Designing a minibinder against a cupin domain-containing protein

Target, a cupin domain-containing protein: MSNITNVSTDVKTIVGEQLEYPSNPNPMISSSILTIAPGAVTQWMVHPVQPYLYVLEGTLTVEFAADGSRQTFKAGQALLQTRTHWHRGRNDGTTLVRFLSVFVGAKDVPTILHPPSGKIVEESTARADVVRKAPAA

Starting binder: MEFEITEEDVEDVFEFLQQYFEAAKNAYGRATRELLKEAARNYMAKAFGQNLPDEALDYILKKFLEVENGEEEFDAAGILEGLERLR

Computed backbone of the complex, before any changes:
């Protein structure tokens, strides 16, 4: 006997945007595991294509730039990340945060945009020991 | 309504919108005005620490689309001048 445990079933992102699938003839899914050290934050970003995240470890805090609001996601939870809201990941806890990031996109289409000239600043004053995915072997 | 925008800020938001518009158009076949407006709203709120009124956002999007459609050349100073008239 096998068991199926639902992780997520979503038609809208965490800020209410309607889910869309790419129509590009050259679709491409890309994925990475990101690690955020206790007290650290990521760069500010926005995603022109749809991200899907799954928290592997710790509690991921998503901070939205426009109003400073935050949403939290624990290990075992998934989310459809925003496509229009500037946001960053935070680890406000005391253990590592690790999460899978999957982009449902297309060849030669960027998945992450950062501020063009560093306009979105005020990086956390917390330590920024963000451990990135190991270089591809 | 008070907002403070420089010529450099106009250049930056257009660079962002160009990247976002091209990415969304390439992936989804279109980038709707509503999608671009929400992306611009969130960019301007973070970059300037304030929410621009819808009239200013609509003006920015109008000018952006005119440039993208080849109807106008990009003119940051002229766009800034137009935004200042909305104050």
């Amino acid at each position: 006997m096998s068991n199926i445990t639902n992780v997520s079933t979503d038609v809208k992102t965490i800020v209410g945007e309607q889910l869309e699938y790419p129509s590009n003839p050259n679709p491409m899914i890309s994925s990475s595991i990101l690690t955020i050290a206790p007290g650290a934050v990521t760069q500010w970003m926005v995603h022109p294509v749809q991200p899907y995240l799954y928290v592997l470890e710790g509690t991921l805090t998503v901070e939205f730039a426009a109003d400073g609001s935050r949403q939290t996601f624990k290990a075992g939870q998934a989310l459809l990340q925003t496509r229009t809201h500037w946001h960053r990941g935070r680890n406000d806890g005391t253990t590592l945060v690790r999460f899978l990031s999957v982009f449902v996109g297309a060849k030669d289409v960027p998945t992450i945009l950062h501020p063009p000239s560093g306009k979105i600043v005020e990086e956390s004053t917390a330590r920024a020991d963000v451990v990135r995915k190991a270089p591809a072997a | 309504m008070e907002f403070e925008i420089t010529e450099e800020d106009v250049e930056d938001v257009f660079e962002f919108l160009q990247q976002y518009f091209e990415a969304a158009k390439n992936a989804y076949g279109r980038a709707t005005r509503e999608l671009l407006k929400e992306a611009a709203r969130n960019y301007m709120a973070k970059a300037f620490g304030q929410n621009l009124p819808d009239e200013a956002l609509d003006y920015i999007l109008k000018k952006f689309l005119e440039v993208e459609n080849g109807e106008e050349e990009f003119d940051a100073a002229g766009i800034l001048e137009g935004l200042e008239r909305l104050r």

All structures and outcomes here are computed predictions, and none has been checked by experiment.

1. The first mutant changes the binder's Y to F at position 43, K to F at 46 and E to K at 73. In helix 2, Y43 touches target W86 and P116, and K46 touches target W44, A65 and I120; E73 makes no steady contact. The mutant looks like a better binder in the prediction and becomes the baseline. F43 keeps its partners, while F46 trades target I120 for W86 and P115, a nonpolar patch that probably suits a ring better than a charge.

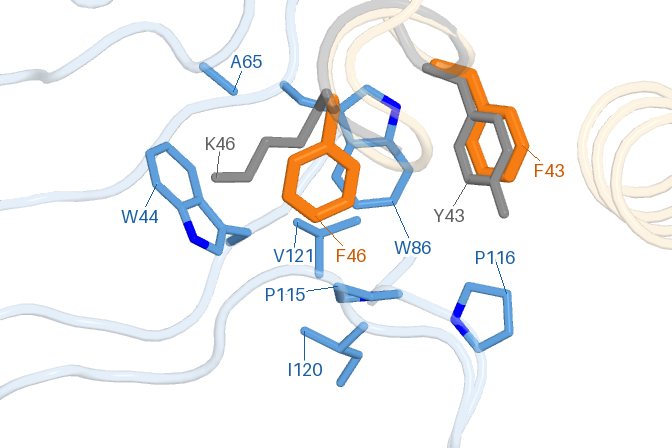
Positions 46 (K to F) and 43 (Y to F) near target W44, W86 and P116, with old side chains gray, new ones orange and the target blue. These views use one predicted model apiece and draw its polar contacts as dashes; a bond that most other predictions lack is treated as absent in the text.

2. Next come A to V at position 24, which grazes target P48 and R83, and E to A at 81, outside the interface. The mutations spare predicted affinity, and the baseline stays. V24 rests on target P48, but binder L35 loses target T84, perhaps offsetting it.

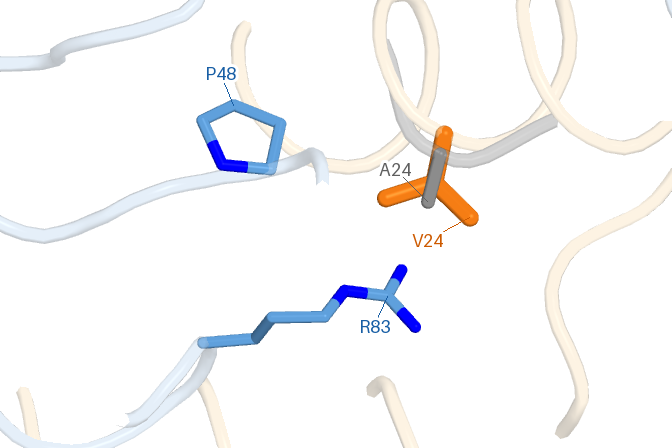
A to V at position 24, beside target P48 and R83.

3. This mutant has E to Q at position 8 and Y to F at 28. E8 forms a salt bridge with target K119; Y28 lies against target E20, Y21, P22, V49 and R83 and hydrogen-bonds to the Q50 backbone. Upon mutation, the modelled complex forms less readily. F28 keeps the packing, but the salt bridge and the Q50 bond disappear, and either loss could matter.

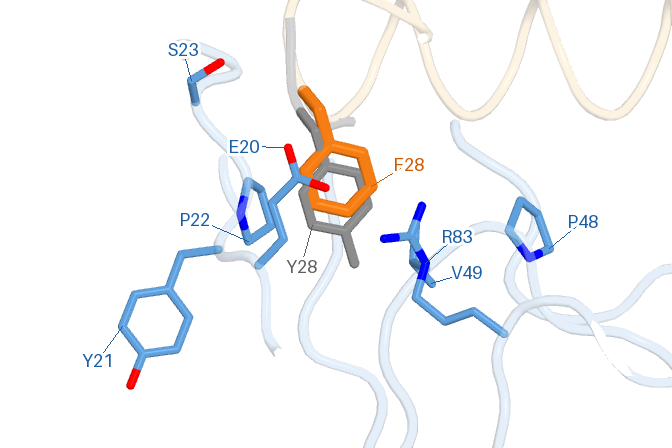
Y to F at position 28, among target Y21, P22, V49 and R83.

4. We change N to Q at position 42, against target T84 and H85, and F back to Y at 43, against target W86 and P116. The mutant is expected to gain affinity and becomes the baseline. Y43 now touches only W86, while Q42 hydrogen-bonds to H85, plausibly thanks to its longer reach.

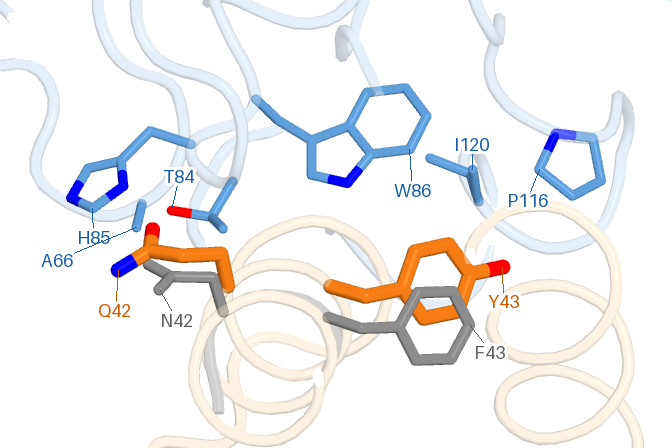
Positions 42 (N to Q) and 43 (F to Y), near target T84, H85 and W86.

5. Here the mutations are Y to S at position 20 and F to D at 48. Y20 contacts target P48 and L113 and hydrogen-bonds to the R83 backbone; binder F48 only brushes target K119. The mutant looks like a worse binder in the model. D48 pairs with K119, but S20 loses steady contact, suggesting that the new salt bridge cannot replace the ring.

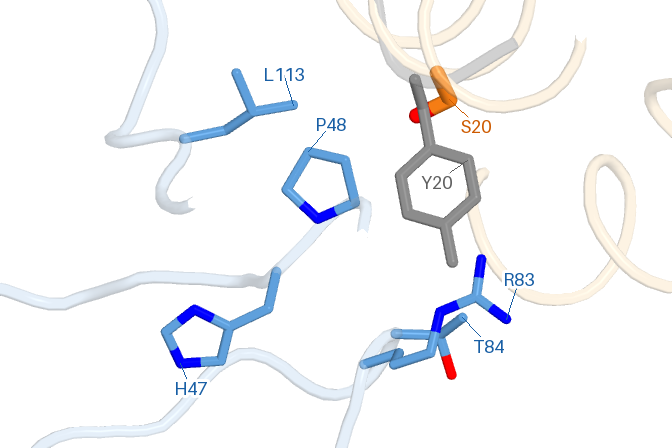
Y to S at position 20, near target P48, R83 and L113.

6. Now take A to V at position 23, Y to E at 28 and G to R at 49. A23 touches target P48 and P110, Y28 sits by target Y21 and P22, and G49 has no steady partner. The mutations compromise predicted affinity. The binder shifts, with V23 meeting target V49 and V109 and R49 pairing with target E122. E28 holds nothing, so the missing ring is a likely cause.

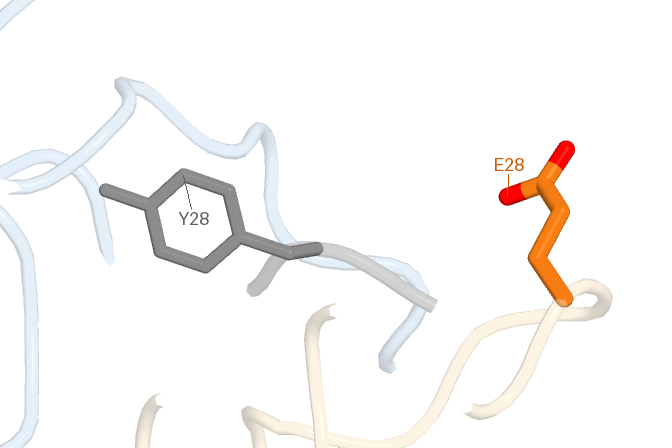
Y to E at position 28, with the old binder overlaid on the new pose and no target residue near enough to draw.

7. This mutant combines A to L at position 27, F to E at 46 and F to L at 48. A27 makes backbone hydrogen bonds with target S23 and N24, F46 covers the target's W44 and W86 patch, and F48 grazes target K119. Upon mutation, the modelled complex forms far less readily. No reliable pose emerges; crowding at 27 or charge at 46 could be responsible.

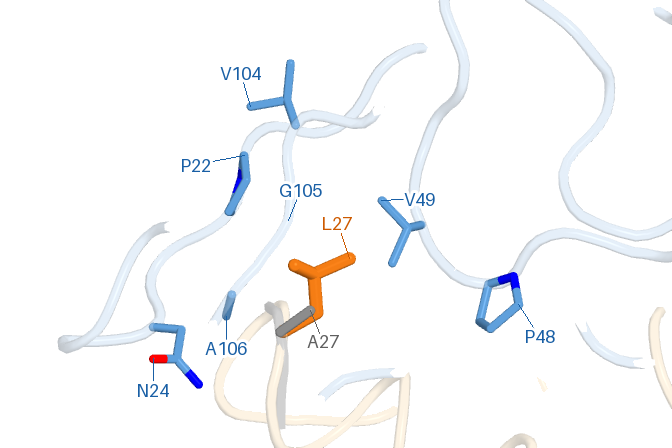
A to L at position 27, near target P22, N24 and V49.

8. We try Y to A at position 20, Y to R at 28 and F to M at 46, whose rings lie on target P48, Y21 and W44, respectively. The mutant is expected to lose much of its affinity. Its placement is uncertain, probably because so much aromatic packing goes at once.

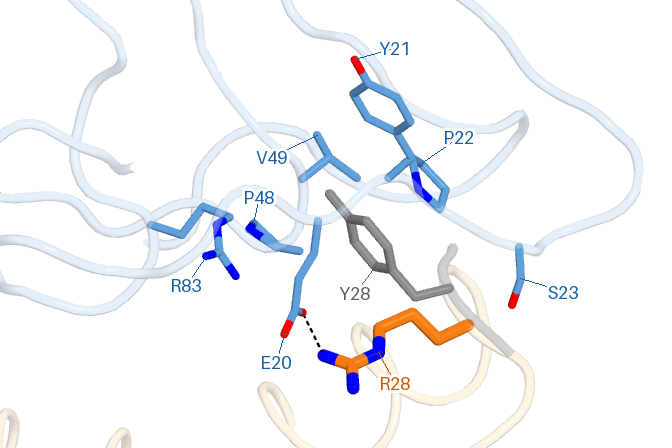
Y to R at position 28, near target E20, Y21 and R83.

9. The mutations are Y to F at position 28, which bonds to the target's Q50 backbone, and Y to F at 43, which touches target W86. The mutant looks like a far worse binder in the prediction. F28 keeps its packing, and F43 adds target P116. Since an earlier baseline accommodated F43, suspicion falls on the lost Q50 bond.

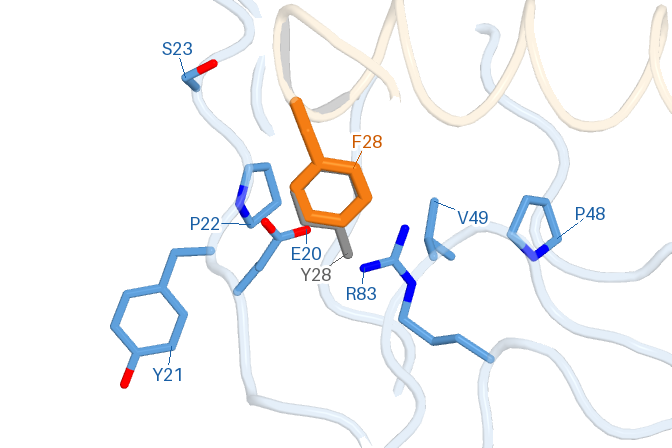
Y to F at position 28, beside target P22, S23 and V49.

10. Y to F at position 28 now accompanies E to S at 38. Y28 bonds to target Q50, and E38 touches target T84 and H85. The mutations severely compromise predicted affinity. S38 hydrogen-bonds to T84 but leaves H85. Every F28 mutant has lost the Q50 bond and fared worse, implicating the hydroxyl, although it is never removed alone.

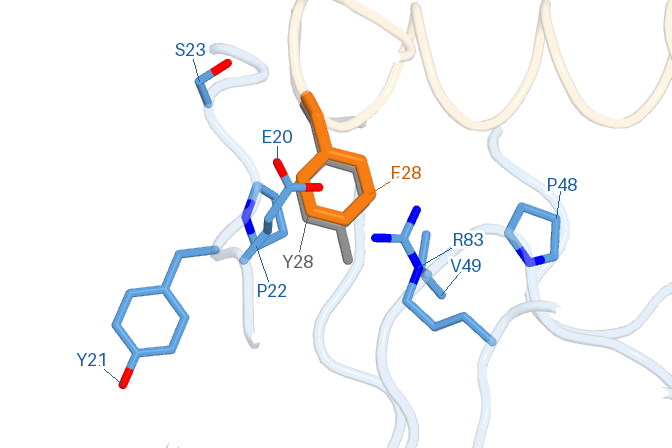
Y to F at position 28, near target Y21, V49 and R83.

11. In helix 1 we change E to D at position 8 and D to E at 12, both in only marginal contact with target K119. Upon mutation, the modelled complex forms about as readily, and the baseline stays. D8 loses contact, while E12 reaches target P116 and forms a salt bridge with K119. Such a pair may be worth little when exposed to water.

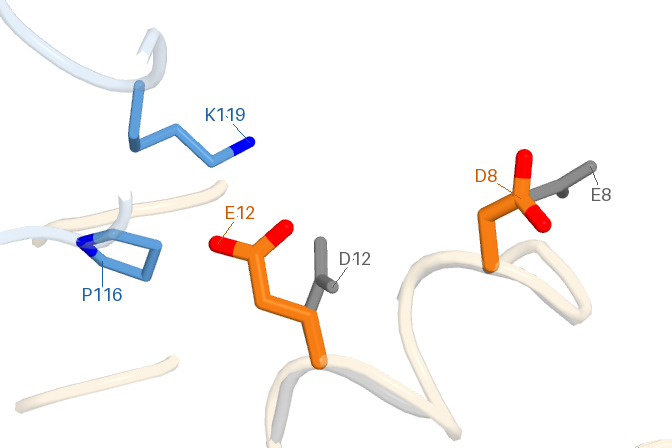
Positions 12 (D to E) and 8 (E to D), near target P116 and K119.

12. This mutant has A to V at position 24, which grazes target P48 and R83, and A to V at 47, which touches target I120. It is expected to gain affinity and becomes the baseline. V24 settles on P48, and V47 lies against target K119, possibly along its hydrocarbon stem. V24 brought no gain in mutant 2, which points to V47 or the combination.

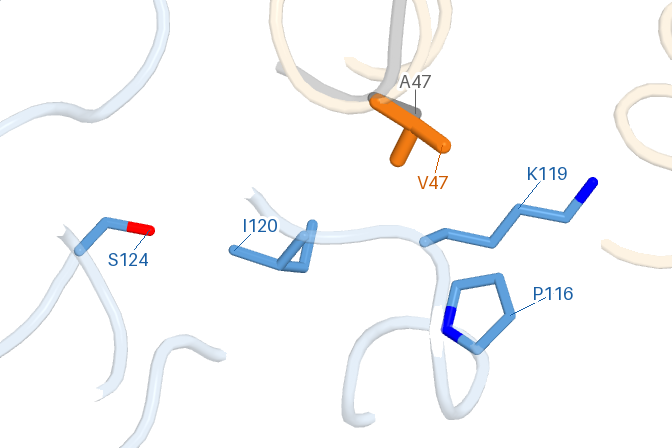
A to V at position 47, near target K119 and I120.

13. Next are F to D at position 16, A to R at 27 and F to W at 46. F16 touches target V46 and W86, A27 adjoins target S23, N24 and V109, and F46 covers the target's W44 patch. The mutant looks like a far worse binder in the model. Without a dependable pose, we can only suspect charge on a nonpolar surface or excess bulk.

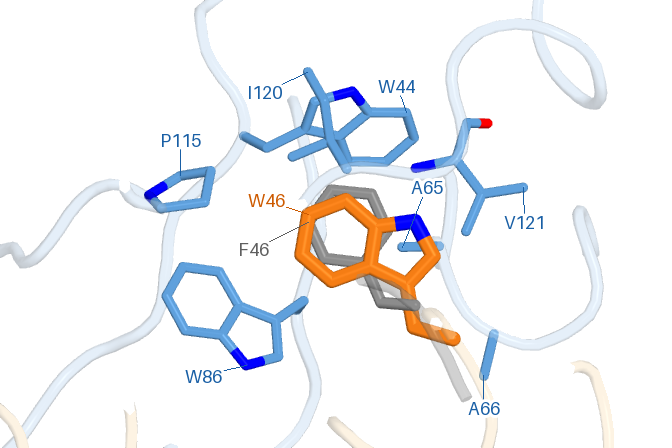
F to W at position 46, near target W44, W86 and P115.

14. We change A to G at position 27, backbone-bonded to target S23 and N24, and E to F at 38, against target T84 and H85. The mutations sharply compromise predicted affinity. The binder moves: G27 merely skims target D108, F38 meets target H47, P48, T84 and L113, and the bonds to target Q50 and H85 vanish. Glycine may loosen the helix, or the new ring may force the shift.

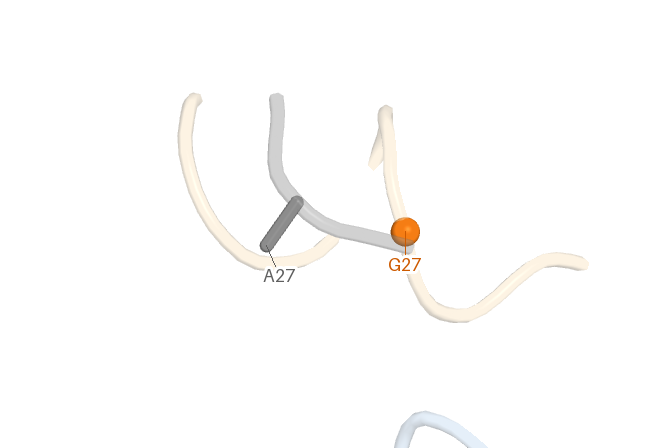
A to G at position 27, with the old binder overlaid on the new pose and no target residue within drawing range.

15. Here we have Y to F at position 20 and N to A at 26. Y20 touches target P48 and L113 and bonds to the R83 backbone; N26 bonds through its own backbone to target N24. Upon mutation, the modelled complex forms about as readily, leaving the baseline unchanged. A26 keeps its bond. F20 loses the R83 bond but retains its packing and adds target T84, so the ring seems to matter more than the hydroxyl.

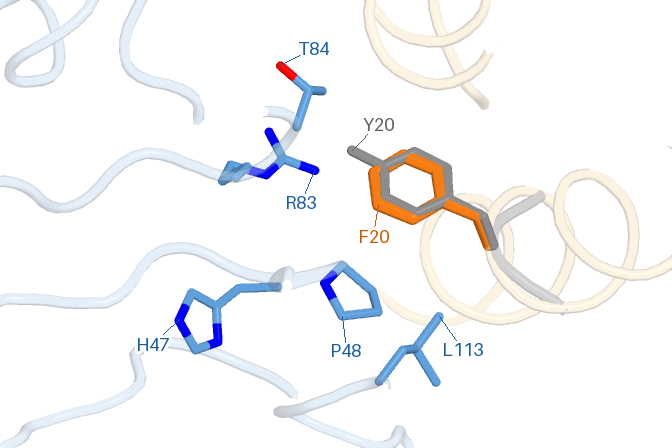
Y to F at position 20, near target P48, T84 and L113.

16. This mutant carries Y to W at position 20, A to T at 23 and L to F at 35. Y20 and A23 both touch target P48, and L35 touches target T84. It is expected to lose affinity. W20 spreads onto target V46, H47 and T84, T23 keeps its partners, and F35 adds target R83. However, binder F16, V24 and E38 lose contacts, suggesting that the added bulk displaces its neighbours.

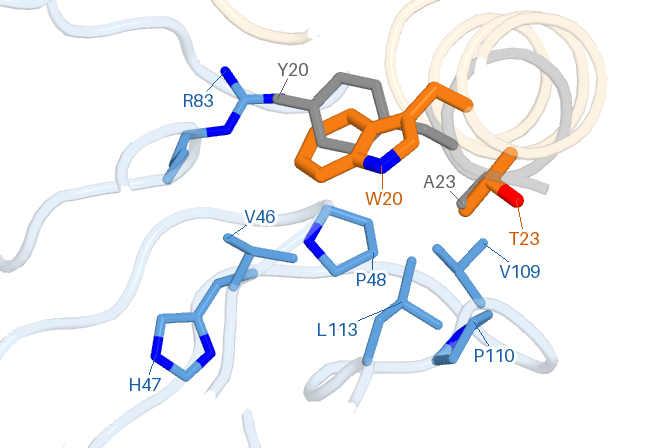
Positions 20 (Y to W) and 23 (A to T), near target H47, P48 and P110.

17. The mutations are Q to N at position 42, F to L at 46 and V to A at 47. Q42 bonds to target H85, F46 spans target W44, A65, W86, P115 and I120, and V47 touches target K119. The mutant looks like a worse binder in the prediction. N42 loses the bond, L46 misses P115 and I120, and A47 scarcely reaches K119. The smaller side chains apparently fall short.

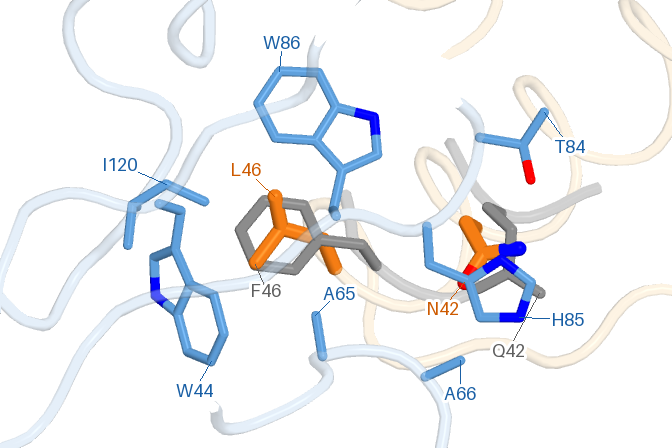
Positions 46 (F to L) and 42 (Q to N), near target W44, H85 and W86.

18. We change F to Y at position 21, which has no steady partner, and N to A at 26, backbone-bonded to target N24. The mutations spare predicted affinity, and the baseline stays. Y21 remains out of contact and A26 keeps its bond, although binder A27 loses its own to N24. Neither side chain appears important to the interface.

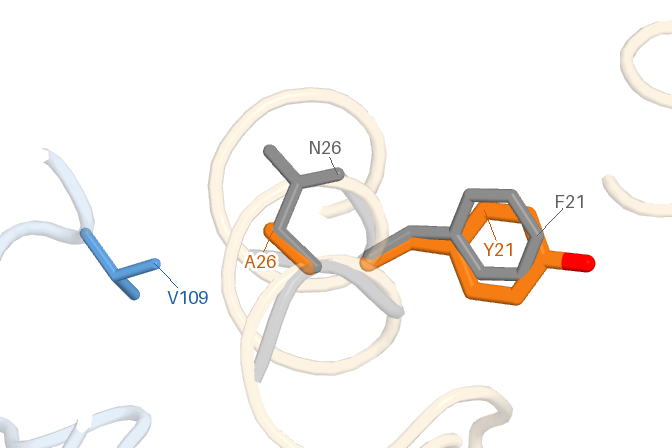
Positions 26 (N to A) and 21 (F to Y), with target V109.

The best design is mutant 12, predicted to bind far better than the start, with a confidently modelled interface. It carries A to V at position 24, N to Q at 42, K to F at 46, A to V at 47 and E to K at 73.

Final binder: MEFEITEEDVEDVFEFLQQYFEAVKNAYGRATRELLKEAARQYMAFVFGQNLPDEALDYILKKFLEVENGEEKFDAAGILEGLERLR

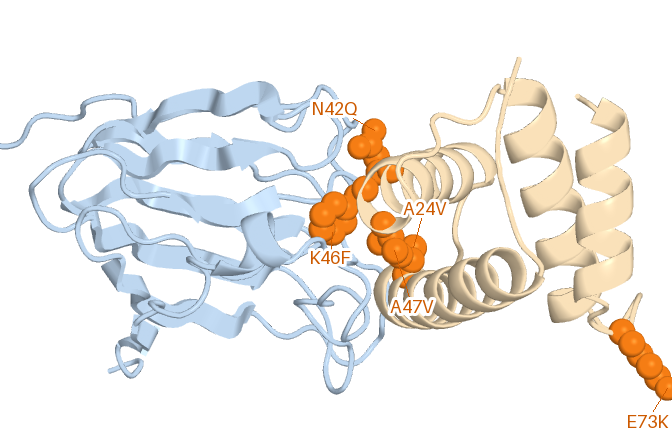
The final complex, with the target pale blue, the binder pale orange and side chains that differ from the start as orange spheres.

What does this target want? Because the mutations came in groups, each preference is an inference. In binder helix 1, the predictions favor tyrosine at 28, with its ring against target Y21 and P22 and its hydroxyl available to the Q50 backbone. They favor tyrosine or phenylalanine at 20 over target P48 and L113, and alanine at 27, where the two backbones meet. F16, A23 and V24 supply further nonpolar packing.

In helix 2, they favor phenylalanine at 46 on the target's W44 and W86 patch, an aromatic ring at 43, glutamate at 38 and glutamine at 42 beside target T84 and H85, and valine at 47 against target K119. They argue against removing the rings at 20 and 28 or the hydroxyl at 28, placing charge at 16 or 46, adding bulk at 20 or 27, and relying on new salt bridges to replace lost packing.